The target is the YdhG-like domain-containing protein from Lishizhenia, and the binder is a nanobody; residues are numbered sequentially along each chain.

Target: MEEISHIYLKQDEPLQSCWLALRTIIRKQDSLITECVKYGSPCFLYRDKILCYLWKDKKSNQPYILFSDGNSLHHPALDFKGRKKMKSMEIDPLQDIPIALVKEVLDEAIKVKNEKLSK

Starting nanobody: QVQLVESGGGLVQPGGSLRLSCAASGSIYSIALMGWYRQAPGKQRELVAHILDESDTLYADSVKGRFTISRDNAKNTVYLQMNSLKPEDTAVYYCNEWGFRGGYISGRSPGRYGSWGQGTQVTVSS

Predicted complex (target, then binder):
């Protein structure tokens, strides 16, 4: 709790508000989602497996959500961006967050996790 | 469409305690987040604490270990228990909510969006 709050509150605006809003969206999506810190960034777990992270581009400070099951996720809002295993969803911190779109991606990611865990 | 009413502020000596309450009414089923902000004279409004459900909380570093936020969803009320109060805690404390009404949340500061109460003054002085 102390380390998690620090990671959010040390960010400059508009990133701080954007990350806090995304945190709310992710945490409310499913009661089995928990949160920890990994690599100095917010990390969200579903049933104790990594679901996604909140990240930022170092140069532009642009926020994005980074999903761990990139090879199994096919939502058009996600892109590898040159990565091998993870896909990202870019978020414009100066515009309203597309909540319905974010929730669609989270639903797919949760479904993928459930399928992998049931096998 | 959400109305917020704060109470519990007042004058207290250093080391003292106060409990703030914020009751929500109106379109309350759309509320996702409730929280407390404060604004001291000449300073910007800052987040003090926020709470998702009854146990998912986040605190500013300056209040950790001294303040406790809690939420009673049956009463649509959020509380801020403030212990070990210091003169630097002197401010107007504002209750805030925001949620998924209309399906958007601005990437701007949460303190500028959602519904706000009128504020309650907390003064800590010897």
């Amino acid at each position: 709790m102390e380390e998690i709050s620090h990671i959010y509150l040390k960010q400059d605006e508009p990133l701080q508000s954007c990350w806090l809003a995304l945190r709310t969206i992710i945490r409310k999506q499913d009661s089995l989602i928990t949160e920890c810190v990994k690599y100095g960034s917010p990390c969200f777990l579903y049933r104790d497996k990594i679901l996604c992270y909140l990240w930022k581009d170092k140069k532009s400070n642009q926020p994005y959500i980074l999903f761990s099951d990139g090879n199994s996720l096919h939502h058009p809002a996600l892109d590898f961006k040159g990565r091998k295993k993870m896909k990202s969803m870019e978020i414009d911190p100066l515009q309203d967050i597309p909540i319905a779109l974010v929730k669609e991606v989270l639903d797919e990611a949760i479904k993928v996790k459930n399928e992998k865990l049931s096998k | 469409q959400v109305q917020l009413v704060e109470s519990g502020g007042g004058l207290v000596q250093p080391g003292g305690s106060l409990r703030l309450s914020c009751a929500a009414s109106g379109s309350i089923y759309s509320i996702a987040l409730m929280g407390w902000y404060r604004q001291a004279p000449g300073k910007q409004r800052e987040l003090v604490a926020h709470i998702l459900d009854e146990s998912d909380t986040l605190y500013a570093d300056s209040v950790k270990g001294r303040f406790t936020i809690s939420r009673d969803n049956a009463k649509n009320t959020v509380y801020l228990q403030m212990n070990s109060l210091k003169p630097e805690d002197t401010a107007v404390y504002y209750c805030n909510e925001w949620g998924f009404r209309g399906g958007y949340i601005s990437g701007r500061s949460p303190g500028r969006y959602g519904s706000w109460g009128q504020g309650t003054q907390v003064t800590v002085s010897s």

Every structure and every effect on binding described here is computed, not measured.

The first candidate carries two mutations in CDR3, the longest of the nanobody's binding loops: G103A and G107L. Together they are expected to leave affinity about the same, so the parent sequence stays as it is. The parent has no reliable predicted placement on the target, so its old contacts can't be read. In the candidate's model, the backbone of A103 hydrogen-bonds with the backbone of the target's I99, while L107 lies against the target's I97 and its backbone hydrogen-bonds to D96. These contacts look reasonable, but they bring no predicted gain.

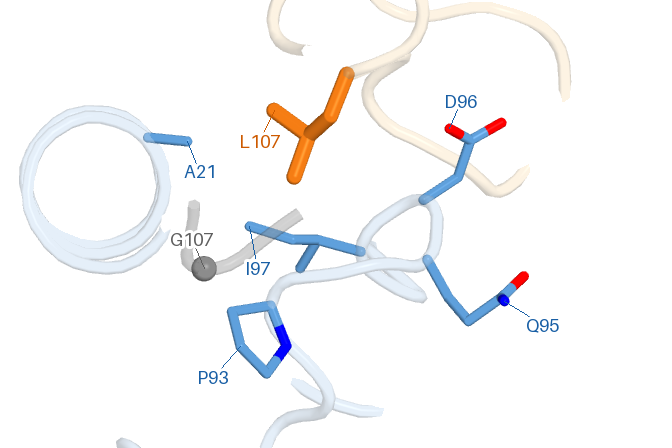
G107L near the target's A21, P93, Q95, D96 and I97, with the old side chain in gray, the new one in orange, the target's residues in blue, and the old binder laid onto the new pose. Only one of the repeated predictions is pictured each time, with dashes for its possible hydrogen bonds; some don't hold up in repeat predictions, and the text doesn't count them.

The next candidate has a single mutation in CDR2, D53Q. It is expected to reduce affinity, and the parent sequence is kept. Neither version has a dependable pose, so no contact can explain the result. Glutamine is polar and only slightly larger than aspartate but has no negative charge, so the lost charge is a plausible reason.

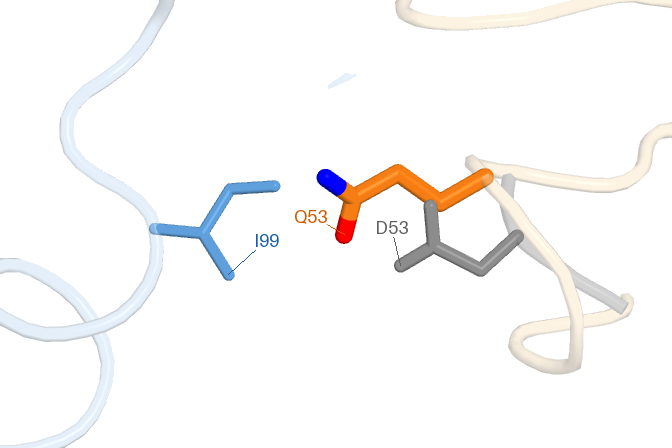
D53Q near the target's I99, with the old binder laid onto the new pose.

Back in CDR3, R108K and P110F are tried together. No real change in affinity is expected, and neither mutation is carried forward. R108K keeps the positive charge, while P110F swaps a rigid residue for a large aromatic one. With no trustworthy placement before or after, the model can't say what either side chain does at the interface.

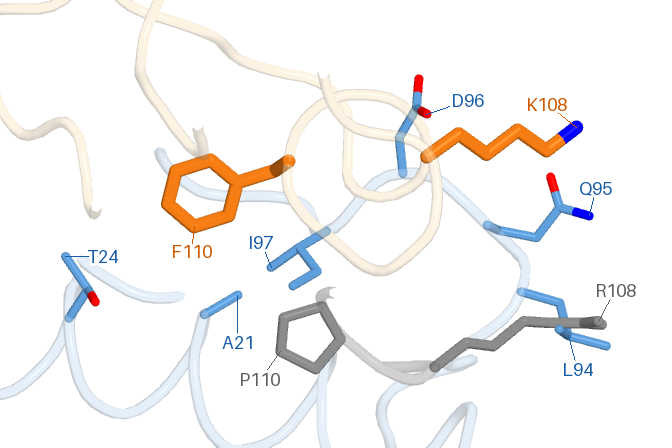
R108K and P110F near the target's A21, T24, L94, Q95, D96 and I97, with the old binder laid onto the new pose.

Another pair joins two loops: D56E in CDR2 and W98L in CDR3. Predicted affinity again stays roughly level, so the parent sequence doesn't change. In the candidate's model, E56 forms a salt bridge with the target's R27, and L98 rests against A21 on a target helix. D56E preserves the negative charge, whereas W98L gives up a large aromatic surface for a smaller greasy one. Since the two arrive together, a small gain from one could hide a small loss from the other.

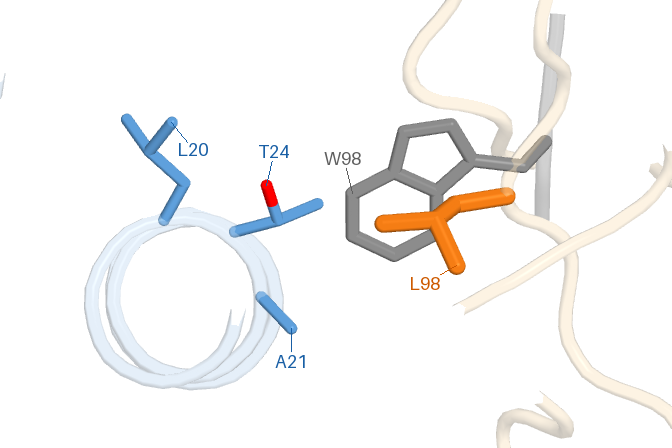
W98L near the target's L20, A21 and T24.

Four mutations come next: L52I in CDR2, with I105L, S109Y and P110G in CDR3. This candidate is expected to enhance affinity, and it becomes the new parent sequence. I52 now sits against the target's R23, T24 and K28. L105 nestles among A21, I25 and I99, and its backbone hydrogen-bonds with that of I97. Y109 and G110 have no lasting contact with the target. The greasy surroundings of L105 suit a leucine, which may be part of the benefit, but the four changes can't be separated.

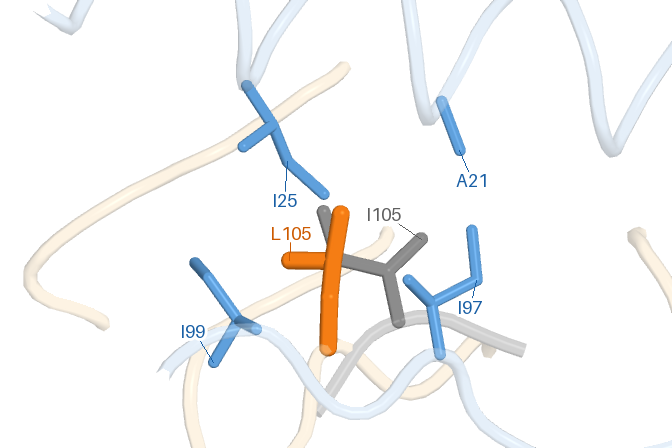
I105L near the target's A21, I25, I97 and I99.

The following candidate combines S30R in CDR1 with I52T in CDR2. It, too, is expected to enhance affinity, and both mutations are carried forward. The contacts don't make the reason obvious. S30 had only a slight touch on the target's K28, and R30 has no steady contact at all. I52 loses its packing against R23, T24 and K28, leaving T52 with a light brush against T24. Elsewhere, the binder's L47 gains contact with Q16, while K64 loses a hydrogen bond to S5. One possibility is that a small polar threonine is more at ease than isoleucine beside such polar and charged neighbors.

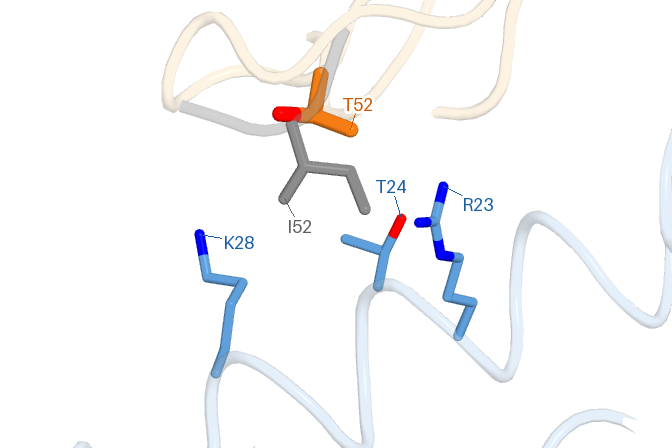
I52T near the target's R23, T24 and K28.

A single CDR1 mutation follows: A32L. It is expected to enhance affinity by a large margin, and it joins the parent sequence. A32 had no steady contact, whereas L32 reaches the target's T24 and K28. The surroundings shift as well: T52 now rests on T24, E54 forms a salt bridge with K28, and W98 hydrogen-bonds to S17. In exchange, L33 lets go of T24, L47 of L9, and D56 of its salt bridge with R27. Leucine's larger nonpolar side chain probably fills space that alanine left open.

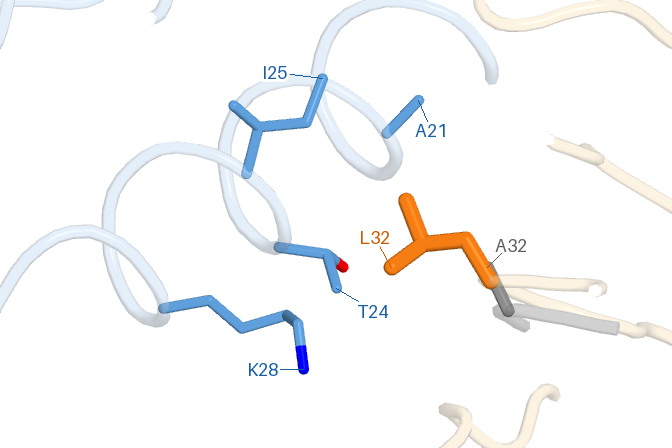
A32L near the target's A21, T24, I25 and K28.

L58I, at the edge of CDR2, is also tested alone. The mutation is expected to reduce affinity, so L58 remains. Both side chains lie against the target's S5 and L9, and the two residues are equally greasy and nearly equal in size. The model does lose the hydrogen bond between W98 and S17, while L33 regains contact with T24. Because isoleucine branches closer to the backbone, a poorer fit in shape is a reasonable guess.

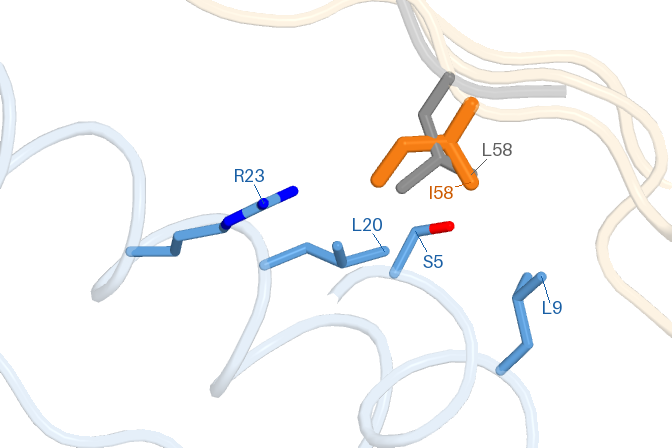
L58I near the target's S5, L9, L20 and R23.

Positions 32 and 58 then change together, as L32H and L58Y. This pair is expected to reduce affinity sharply, and the parent sequence is retained. The parent's L32 sits against T24 and K28, and its L58 against S5 and L9; in the candidate, the predicted placement is no longer reliable. Replacing two compact greasy side chains with bulkier or more polar rings may cost the binder its footing, though the pair can't show which change matters more.

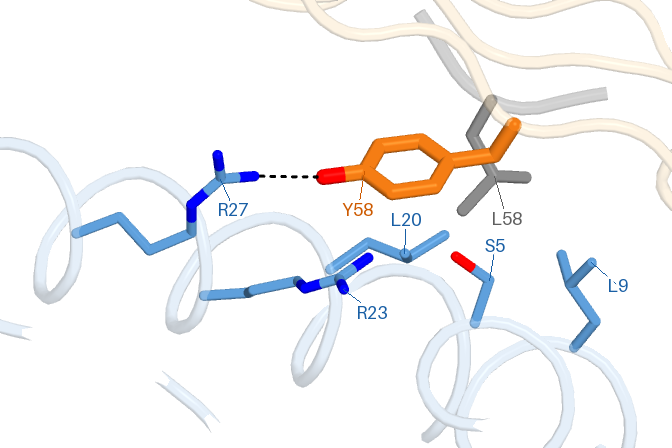
L58Y near the target's S5, L9, L20, R23 and R27.

E54D in CDR2 and F100I in CDR3 make up the next candidate. Together they are expected to enhance affinity, and the result is the new parent sequence. Both old contacts survive: D54 keeps the salt bridge with the target's K28, and I100 still rests on I99. D56 recovers its salt bridge with R27, while D61 loses a hydrogen bond to H6. That recovered charge pair could contribute, but nothing here separates the effect of E54D from that of F100I.

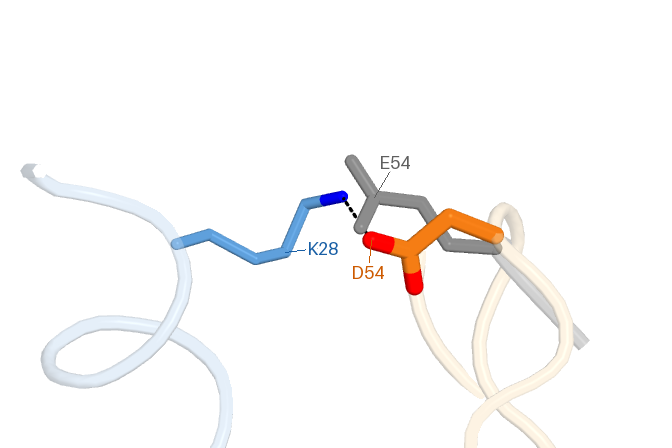
E54D near the target's K28.

L58I returns, now with Y109F, G110A and R112V in CDR3. The combination is expected to reduce affinity, and the parent sequence stands. I58 still touches S5 and L9. F109 keeps the contacts of Y109 with E13 and S17 and adds P14; A110 settles on Q95, which G110 only grazed; V112 gives up a faint contact with D96. More contact, then, doesn't mean better predicted binding. L58I was unfavorable by itself in an earlier parent, so it may weigh on this result, but the other three can't be judged individually.

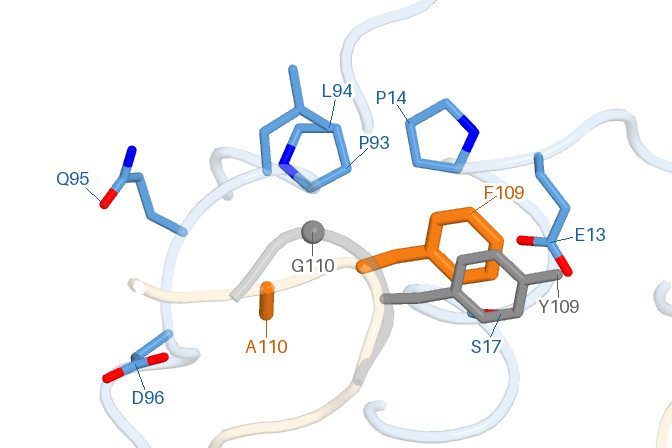
Y109F and G110A near the target's E13, P14, S17, P93, L94, Q95 and D96.

Now D53S in CDR2 is paired with G103L in CDR3. This candidate is expected to reduce affinity severely, and neither mutation is kept. In the parent, D53 forms a salt bridge with the target's K28; S53 manages only a hydrogen bond to it. L103 preserves the backbone hydrogen bonds that G103 makes with I99 and A100, and its side chain also touches A100. Giving up an attraction between opposite charges is a likely contributor, although a poor fit for the bulky leucine can't be excluded.

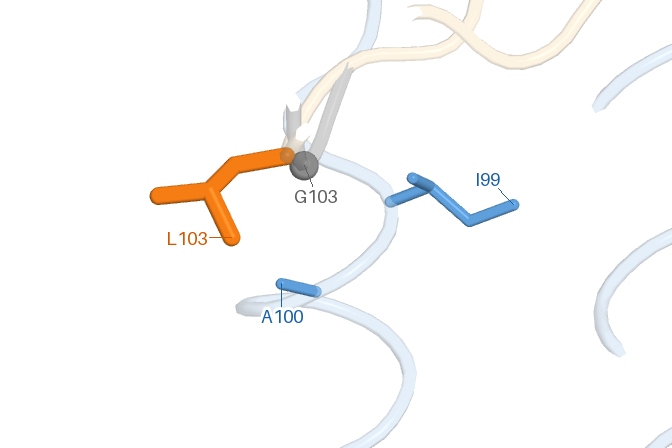
G103L near the target's I99 and A100.

R108A stands alone in CDR3. It is expected to reduce affinity, so R108 stays. Neither the arginine nor the alanine has a steady contact with the target, and the one recorded change is next door, where Y109 no longer rests against E13. The arginine may act indirectly, by helping the loop hold its shape, but the contacts don't settle the matter.

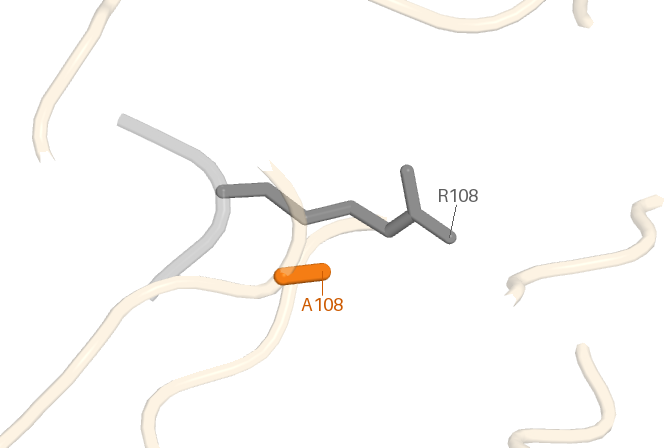
R108A, with no target residue close enough to be drawn.

Four mutations then span two loops: D53L and D56Y in CDR2, G103V and L105N in CDR3. Predicted affinity falls steeply, and the parent sequence is unchanged. The parent's D53 and D56 form salt bridges with K28 and R27. G103 hydrogen-bonds through its backbone with I99 and A100, and L105 sits among I25, I97 and I99 while pairing with the backbone of I97. The candidate has no dependable pose in which to look for these contacts. Removing two negative charges opposite positive ones, and placing a polar asparagine among isoleucines, would plausibly undermine the interface, but the shares can't be divided.

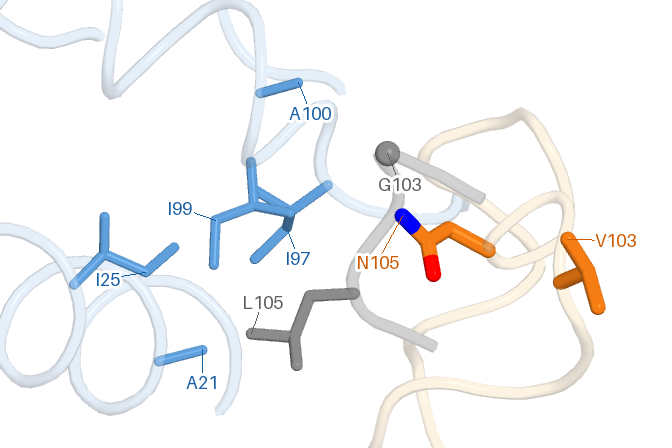
G103V and L105N near the target's A21, I25, I97, I99 and A100, with the variant laid onto the earlier design's pose.

The next set favors aromatic rings: L32F and L33F in CDR1 and W98F in CDR3, along with L58I. It is expected to reduce affinity strongly, and none of it is carried forward. F32 touches T24, I25, K28 and I99, more than L32 did, and F33 finds A21. But F98 only skims S17, where W98 rested on S17, A21 and I97, and I58 keeps L9 but loses S5. H50, L105 and Y109 also drop contacts with L20, I25 and E13, while D61 gains H6. The larger rings may crowd their neighbors out of place.

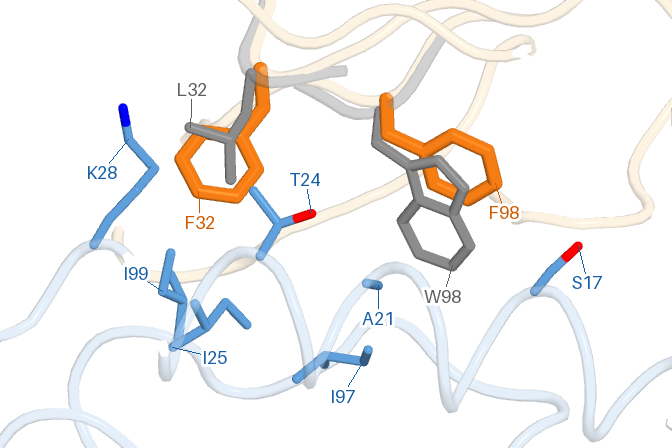
L32F and W98F near the target's S17, A21, T24, I25, K28, I97 and I99.

L32M in CDR1 comes together with T52R in CDR2. The pair is expected to reduce affinity by a wide margin, and the parent sequence holds. M32 keeps K28 and reaches I99 but leaves T24. R52 still lies on T24, yet its positive charge sits close to that of the target's R27, and the salt bridge between D54 and K28 disappears. Repulsion between like charges is a sensible suspect, though L32M may share the blame.

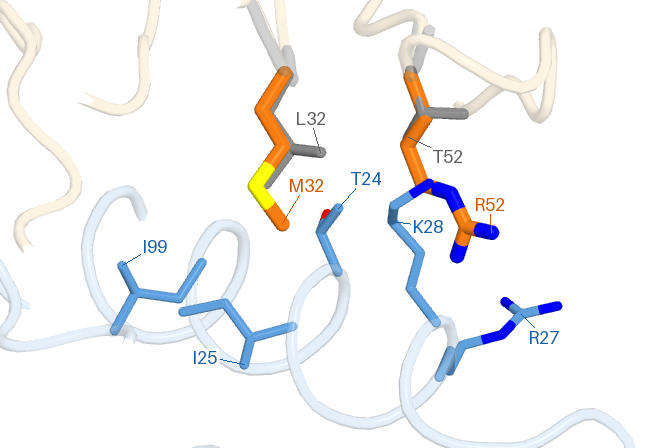
L32M and T52R near the target's T24, I25, R27, K28 and I99.

Last come L32Q and L58E. Affinity is expected to drop heavily, and the parent sequence remains in place. The contacts of L32 with T24 and K28, and of L58 with S5 and L9, can't be traced in the candidate, whose placement is unreliable. Polar glutamine and charged glutamate are probably poor replacements for two greasy anchors, but their effects aren't separated.

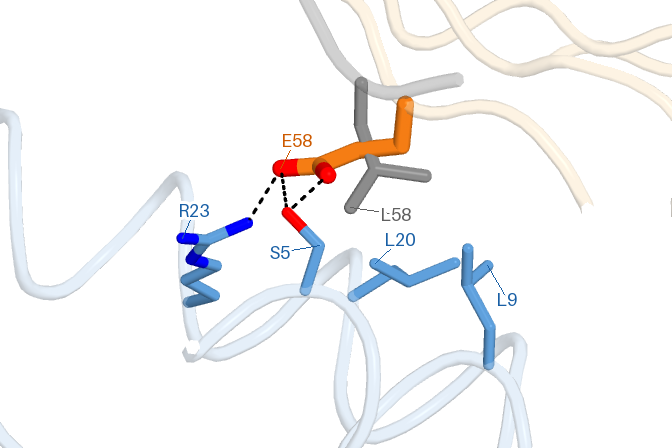
L58E near the target's S5, L9, L20 and R23.

The best design overall is therefore the parent sequence set by E54D and F100I, predicted to bind far better than the starting nanobody.

Final nanobody: QVQLVESGGGLVQPGGSLRLSCAASGSIYRILLMGWYRQAPGKQRELVAHITDDSDTLYADSVKGRFTISRDNAKNTVYLQMNSLKPEDTAVYYCNEWGIRGGYLSGRYGGRYGSWGQGTQVTVSS

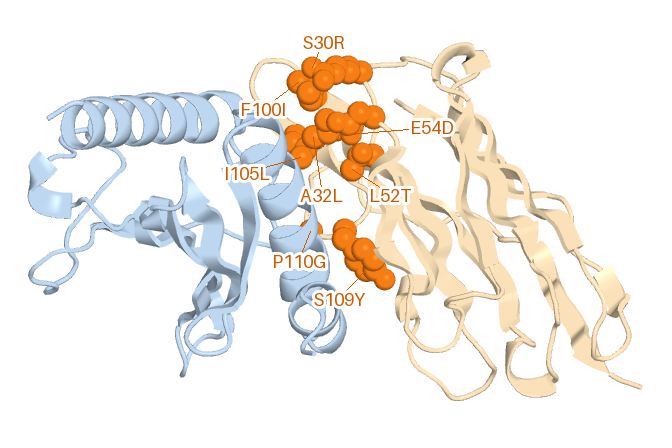
The whole final complex, with the target in pale blue, the binder in pale orange, and the side chains that differ from the start as orange spheres.

The predictions favor a binder that combines greasy anchors with well-placed negative charges. Leucine is the best choice seen at 32, against the target's T24 and K28: it clearly beats alanine, while histidine, phenylalanine, methionine and glutamine appear only in losing combinations. Leucine also suits 58, against S5 and L9, where isoleucine alone is worse.

Across from the target's R27 and K28, acidic side chains belong at 53, 54 and 56. The evidence is firmest at 53, where D53Q alone is unfavorable. At 54, both glutamate and aspartate form the salt bridge. At 52, small, polar threonine is a good choice, and adding a positive charge there looks risky.

In CDR3, L105 fits the greasy patch formed by I25, I97 and I99, while W98 covers S17, A21 and I97. G103 and L105 also hold the target's 97–100 stretch through backbone hydrogen bonds. Keeping glycine at 103 is the cautious choice, since leucine and valine there appear only in failed combinations. R108 is worth keeping even though its role is unclear. Contacts from Y37 to S17, H50 to L20, Y104 to D96 and P98, and S106 to D96 complete the modelled interface, but those positions were never varied.

What to avoid, on these predictions, is polar or bulky replacements at the leucine anchors, loss of the acidic residues, and extra contact pursued for its own sake.